Designing a minibinder for a Thiocapsa helix-turn-helix domain protein

This site on a helix-turn-helix domain protein from Thiocapsa mixes chemistries. An exposed isoleucine lies among arginines and small polar residues on one helix, with a turn and glutamates nearby. A binder must cover the nonpolar surface without stranding charged groups away from water. Structures and outcomes here all come from a model's assessment of the interface, and none is measured.

Target sequence: MNRELSRSEQIGQRLTSTRIRNGWSIEELALHTNGTISKSRISNFEAGLRRPDIEIAEILATTFGDVSAAWLLKLEKSPDSSAQRPKDEPTKIAGQGSVRGFL

Starting binder: QPPFSEEAFTNAIFKPADAYREKHGLSKPSNSELADRAYPYLKRLAKEKGMSLVEVWHYLADPKNEKLVQDIFAKVYAEIEAARQ

Backbone model:
């Protein structure tokens, strides 16, 4: 039985695709968060049974290193058009015209 | 080379997996299990084609590669069903 994806399910699919892009199993992602987010919690987020709060999304974004928490929560339409959260990327407001740390 | 695309991943993995599942009357797995089971096949294909994983997603999203996609998900769903025994 197929149904329309909820916002939480959409966030979950985004999380799954981003994790696999990084080449990590769900257990490996949990380890990369230093155990801050357990494997079972990640599974629930990916299934859309739970929605990551802002703090969790920030931990995940920091762990991935190349996407923002806002993008993970579907508050932004592109990881490149928002303030990316790389370690050294300066905070920027509109007008730069560059993303992903290429300036 | 194509940028990361959530849409390409959906078109390469979630949509074809759903289509295969519906065609064969299979139970819907979690996103996590589906992705983890599919990942080794994607990684092998990336190595064989000299592609990044993102390039593989765009490659598999191309309708010309439908047979390859169906072959992958036949194996993925067989492994999922075996794990449920």

Every substitution is in the binder, and each candidate is compared with the incumbent, the best design so far.

The first candidate combines E6I and W57V and is predicted to weaken binding greatly. In the incumbent, Glu6 in helix 1 forms a salt bridge with target Arg14, and Trp57 in helix 3 rests against target Ile20 and Arg21. The charge and the large ring go together, and the model finds no reliable placement, so neither can be blamed alone. Both substitutions are dropped.

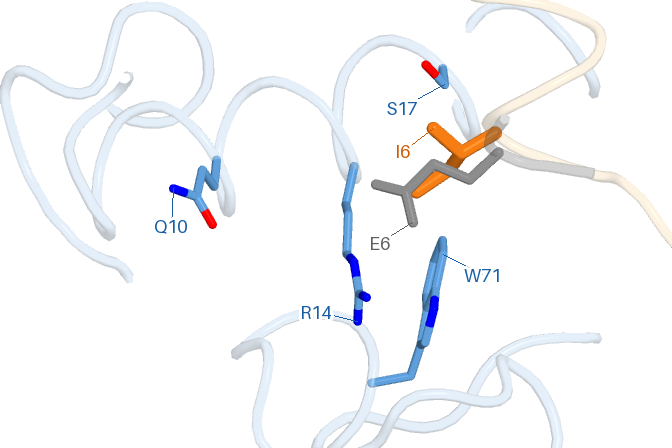
E6I near target Arg14, Ser17 and Trp71, with the old side chain gray, the new one orange and target residues blue. In every panel, a dashed line is a polar contact in that particular model; the discussion ignores those that don't recur across predictions.

With N31K, predicted binding is essentially unchanged. Asn31 in binder helix 2 hydrogen-bonds to the backbone of target Glu46, whereas lysine only grazes that residue and its surroundings. A new hydrogen bond from binder Thr10 to target Gln13 may compensate. The incumbent stays.

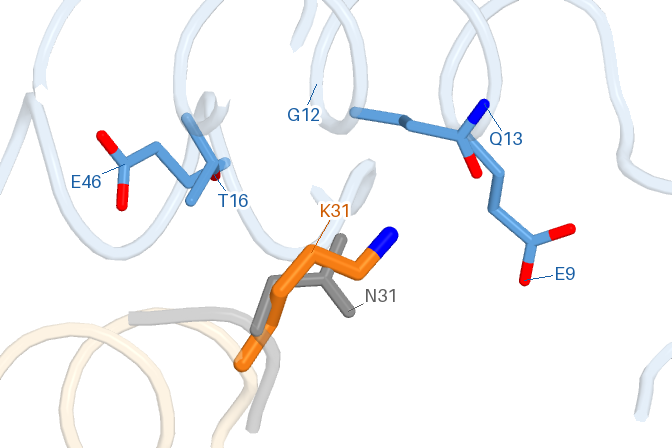
N31K with target Gln13, Thr16 and Glu46.

A candidate carrying F4L and A35S is expected to be a weaker binder and is discarded. Phe4, in the binder's opening loop, lies against target Arg21 and Trp71, while Ala35 in helix 2 meets target Ile20. Losing a ring or putting a hydroxyl beside isoleucine could each cost something, but the resulting pose is too uncertain to say.

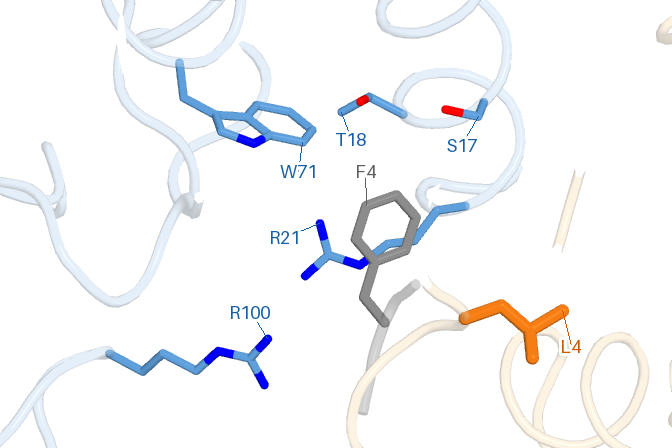
F4L, laid onto the earlier design's pose, with target Arg21 and Trp71.

W57E leaves the modelled interface about as good as before and is not adopted. Glutamate gives up the tryptophan's packing on target Ile20 and only brushes target Arg21, forming no salt bridge. The large ring therefore seems dispensable, and its loss alone is unlikely to explain the first candidate.

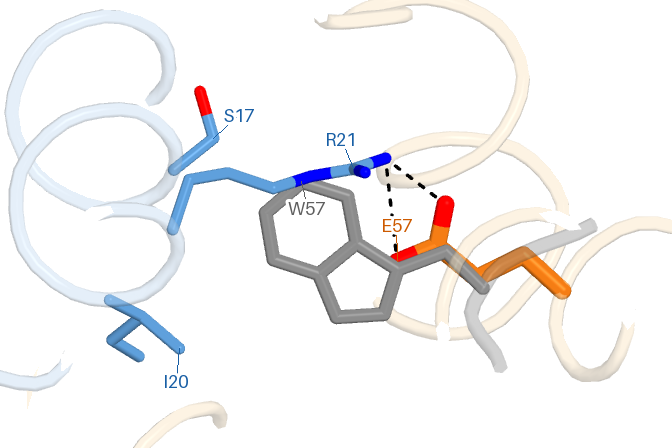
W57E with target Ser17, Ile20 and Arg21.

L53Q is predicted to strengthen binding greatly and becomes the incumbent. Leu53 in binder helix 3 has only glancing contact with target Ile20 and Arg21, and glutamine merely skims Ile20. These contacts do not explain the gain, although a neutral amide may suit a partly exposed edge better than leucine does.

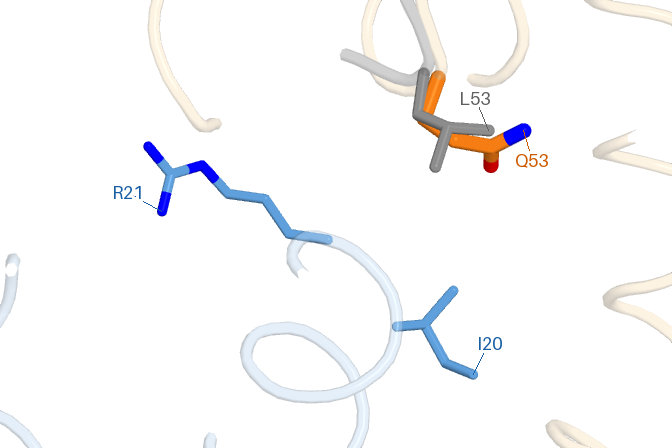
L53Q with target Ile20 and Arg21.

Next come A35G and Y39R, both in helix 2, and the modelled interface improves. Glycine loosens the contact with target Ile20. Arginine keeps the tyrosine's packing on target Ile20 and Gly23, extends to Trp24 and Ser25, hydrogen-bonds to the Gly23 backbone and forms a salt bridge with Glu28. Arginine looks the likelier contributor, but this pair cannot separate the two. Both are carried forward.

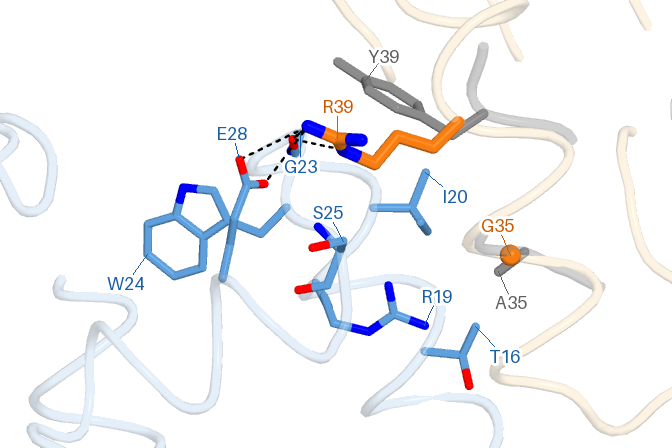
Y39R and A35G with target Ile20, Gly23, Trp24, Ser25 and Glu28.

The reversal Q53L is expected to give a much weaker binder, so glutamine stays. Either side chain makes only light contact around target Ile20 and Arg21, with leucine also nearing Gly23. The preference for glutamine survives the changes in helix 2, still without a clear cause in the contacts.

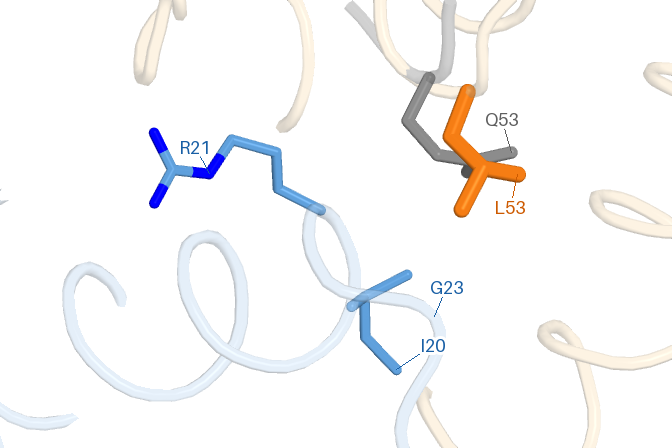
Q53L with target Ile20, Arg21 and Gly23.

K43L is predicted to strengthen binding and joins the incumbent. At this helix 2 position, lysine and leucine both just reach target Gly23, and binder Arg39 loses its packing on target Ile20. No new contact accounts for the gain. Removing a positive charge near an arginine-rich surface might help.

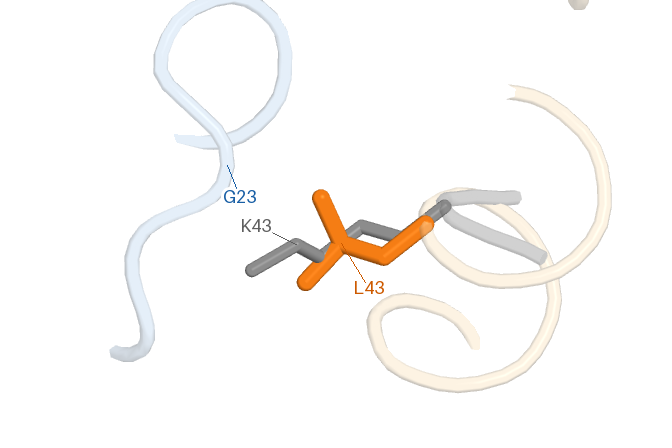
K43L with target Gly23.

Pairing F4E with F14Y makes little difference to predicted binding, and neither is kept. Binder Phe4 covers target Ser17, Thr18, Arg21 and Trp71, while glutamate holds no lasting contact. In helix 1, Phe14 lies on target Gln13 and Thr16; tyrosine keeps Gln13 and hydrogen-bonds to its backbone. A gain may offset a loss, or both may be minor.

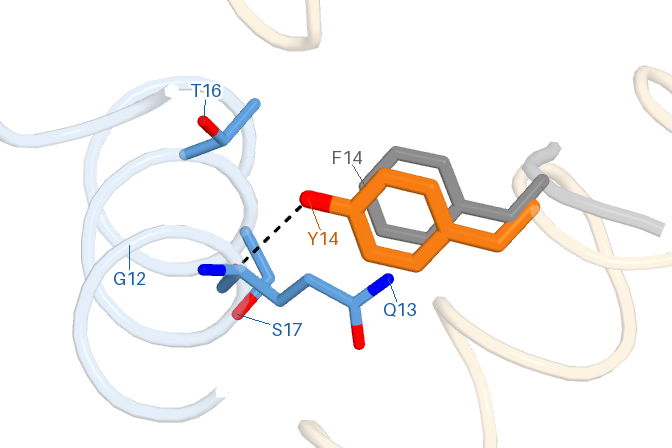
F14Y with target Gly12, Gln13, Thr16 and Ser17.

Under R39Y, the modelled interface deteriorates sharply. Tyrosine packs against target Ile20 and Gly23 but forfeits the backbone hydrogen bond, the contacts with Trp24 and Ser25, and the salt bridge to Glu28. This isolates arginine's value, which probably lies in reaching both a carbonyl and a carboxylate. Arg39 is retained.

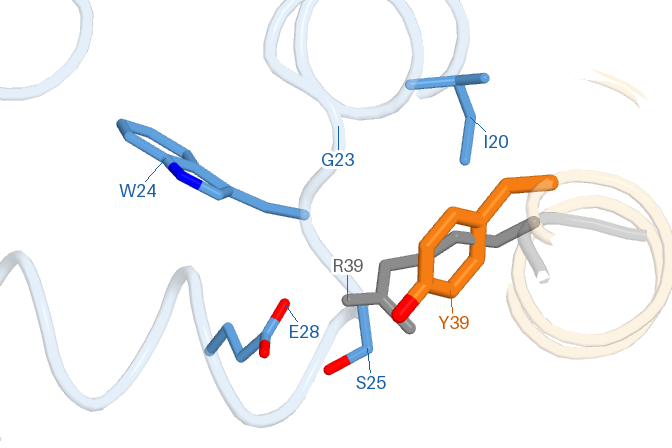
R39Y with target Ile20, Gly23, Trp24, Ser25 and Glu28.

The F14I candidate is expected to be a far weaker binder and is set aside. Isoleucine hardly reaches target Gln13 and loses Thr16, while binder Asn31 loses its hold on target Thr16 and Glu46. Together with the tolerated tyrosine pair, this suggests that an aromatic ring here supports neighbouring contacts as well as its own.

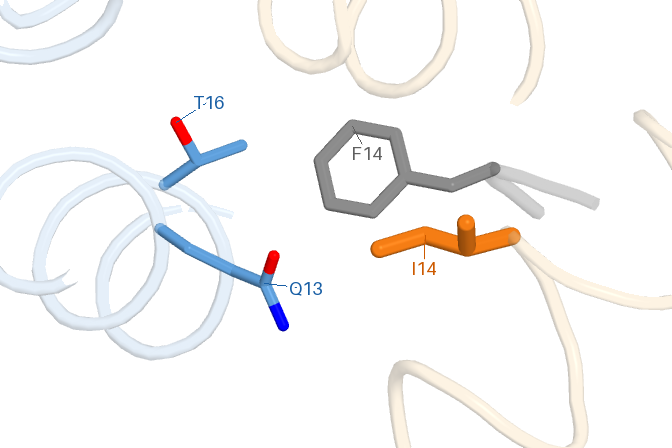
F14I with target Gln13 and Thr16.

Q53R is predicted to weaken binding severely. In the current incumbent, Gln53 packs against target Arg21. Arginine instead hydrogen-bonds to that residue's backbone and lies along target Asn22 and Gly23, while binder Ser32 loses target Ile26. Extra contacts need not help: positive charge beside Arg21 may cost more than they return. Glutamine stays.

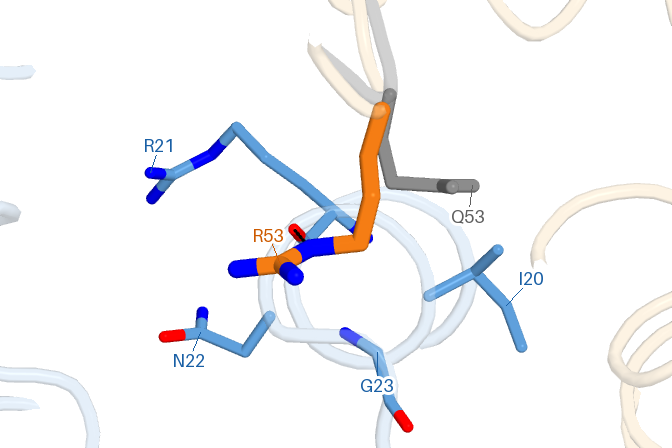
Q53R with target Ile20, Arg21, Asn22 and Gly23.

With L42M, the modelled interface deteriorates greatly, and the incumbent stands. Leu42 in binder helix 2 scarcely meets target Ile20, and methionine has no persistent target contact. Elsewhere, binder Asp36 loses its packing on target Ser25 and its hydrogen bond to the Ile26 backbone. Leucine may help position the helix.

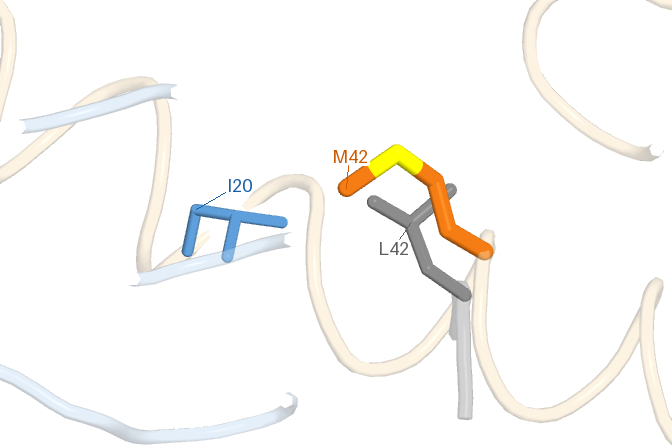
L42M with target Ile20.

Q53L, now tried alongside binder Leu43, is expected to yield a weaker binder and is not kept. Glutamine's packing on target Arg21 gives way to faint contacts with Ile20, Arg21 and Gly23. The penalty is smaller than before but points the same way.

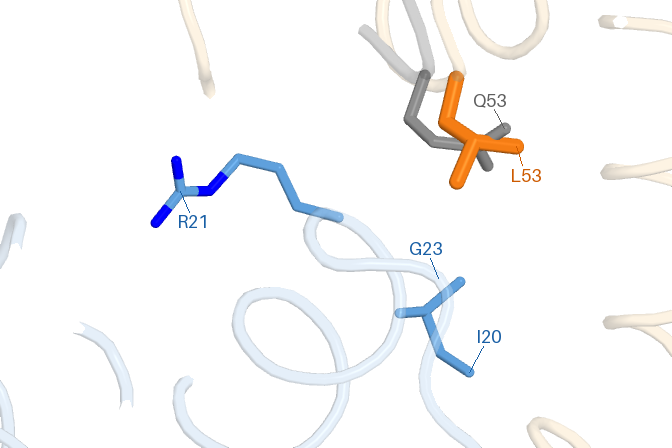
Q53L with target Ile20, Arg21 and Gly23.

L42I is predicted to weaken binding, so leucine remains. Both isomers sit at the fringe of target Ile20, and that contact does not explain the difference. As with methionine, side-chain shape may matter through packing within the binder.

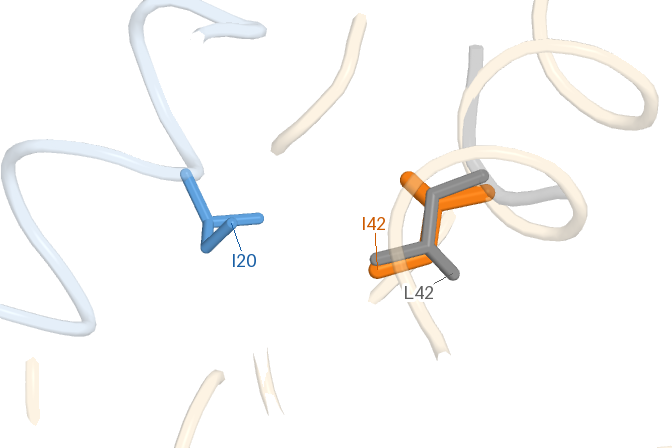
L42I with target Ile20.

For F9S with D36N, the modelled interface deteriorates drastically, and no dependable pose emerges. In the incumbent, Phe9 in helix 1 covers target Thr16, Ser17 and Ile20. Asp36 in helix 2 pairs with target Arg19 and hydrogen-bonds to the Ile26 backbone. Serine removes the ring and asparagine the charge, so either could be responsible. Both are dropped.

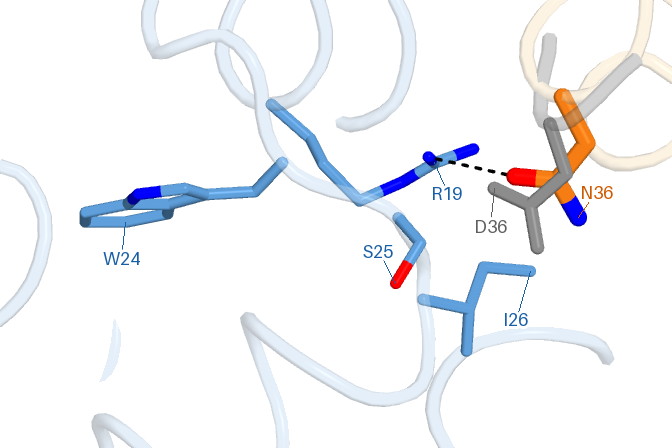
D36N with target Arg19, Trp24, Ser25 and Ile26.

Combining S32T and L43W in helix 2 is expected to produce a weaker binder, and neither is adopted. Threonine keeps serine's packing on target Ile26 and Ser43 and its hydrogen bond to Glu46, adding another to Ser43. Tryptophan, reaching further than leucine, packs on target Gly23 and hydrogen-bonds to the Ile20 backbone. These added contacts do not explain the decline, which cannot be assigned to either substitution.

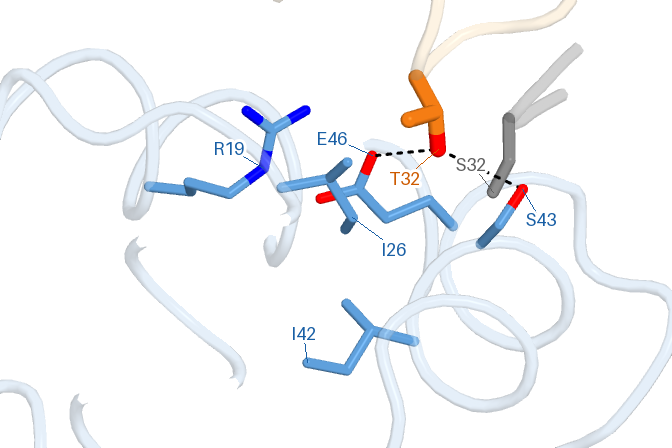
S32T with target Ile26, Ser43 and Glu46.

The best design overall carries A35G, Y39R, K43L and L53Q. Its interface is modelled with confidence, and it is expected to be a much stronger binder than the starting design.

Final binder: QPPFSEEAFTNAIFKPADAYREKHGLSKPSNSELGDRARPYLLRLAKEKGMSQVEVWHYLADPKNEKLVQDIFAKVYAEIEAARQ

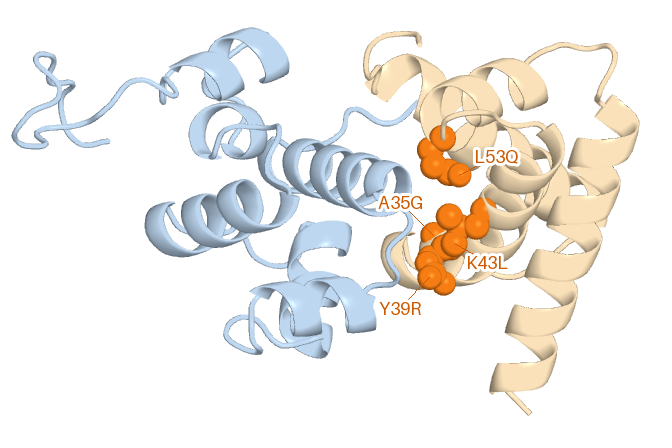
The final complex, with the target pale blue, the binder pale orange and side chains that differ from the start as orange spheres.

The predictions favor a binder that lays aromatic rings on the target helix and meets the adjoining turn with polar groups. The clearest support is for arginine at binder position 39, reaching target Gly23 and Glu28; an aromatic ring at 14, over target Gln13; neutral glutamine at 53, beside target Arg21; and leucine at 42. Leucine is also preferred to lysine at 43.

Binder Phe9 over target Ile20, Asp36 against target Arg19 and Glu6 against target Arg14 appear worth keeping, though each was changed only in a pair. Binder Ser32 and Asn31 supply hydrogen bonds to target Glu46. Binder positions 31 and 57 tolerate some change, and the separate contributions of Phe4 and Gly35 remain unsettled.

The predictions argue against tyrosine at binder position 39, isoleucine at 14, leucine or arginine at 53, and methionine or isoleucine at 42. They also caution against choosing a side chain merely because it touches more of the target.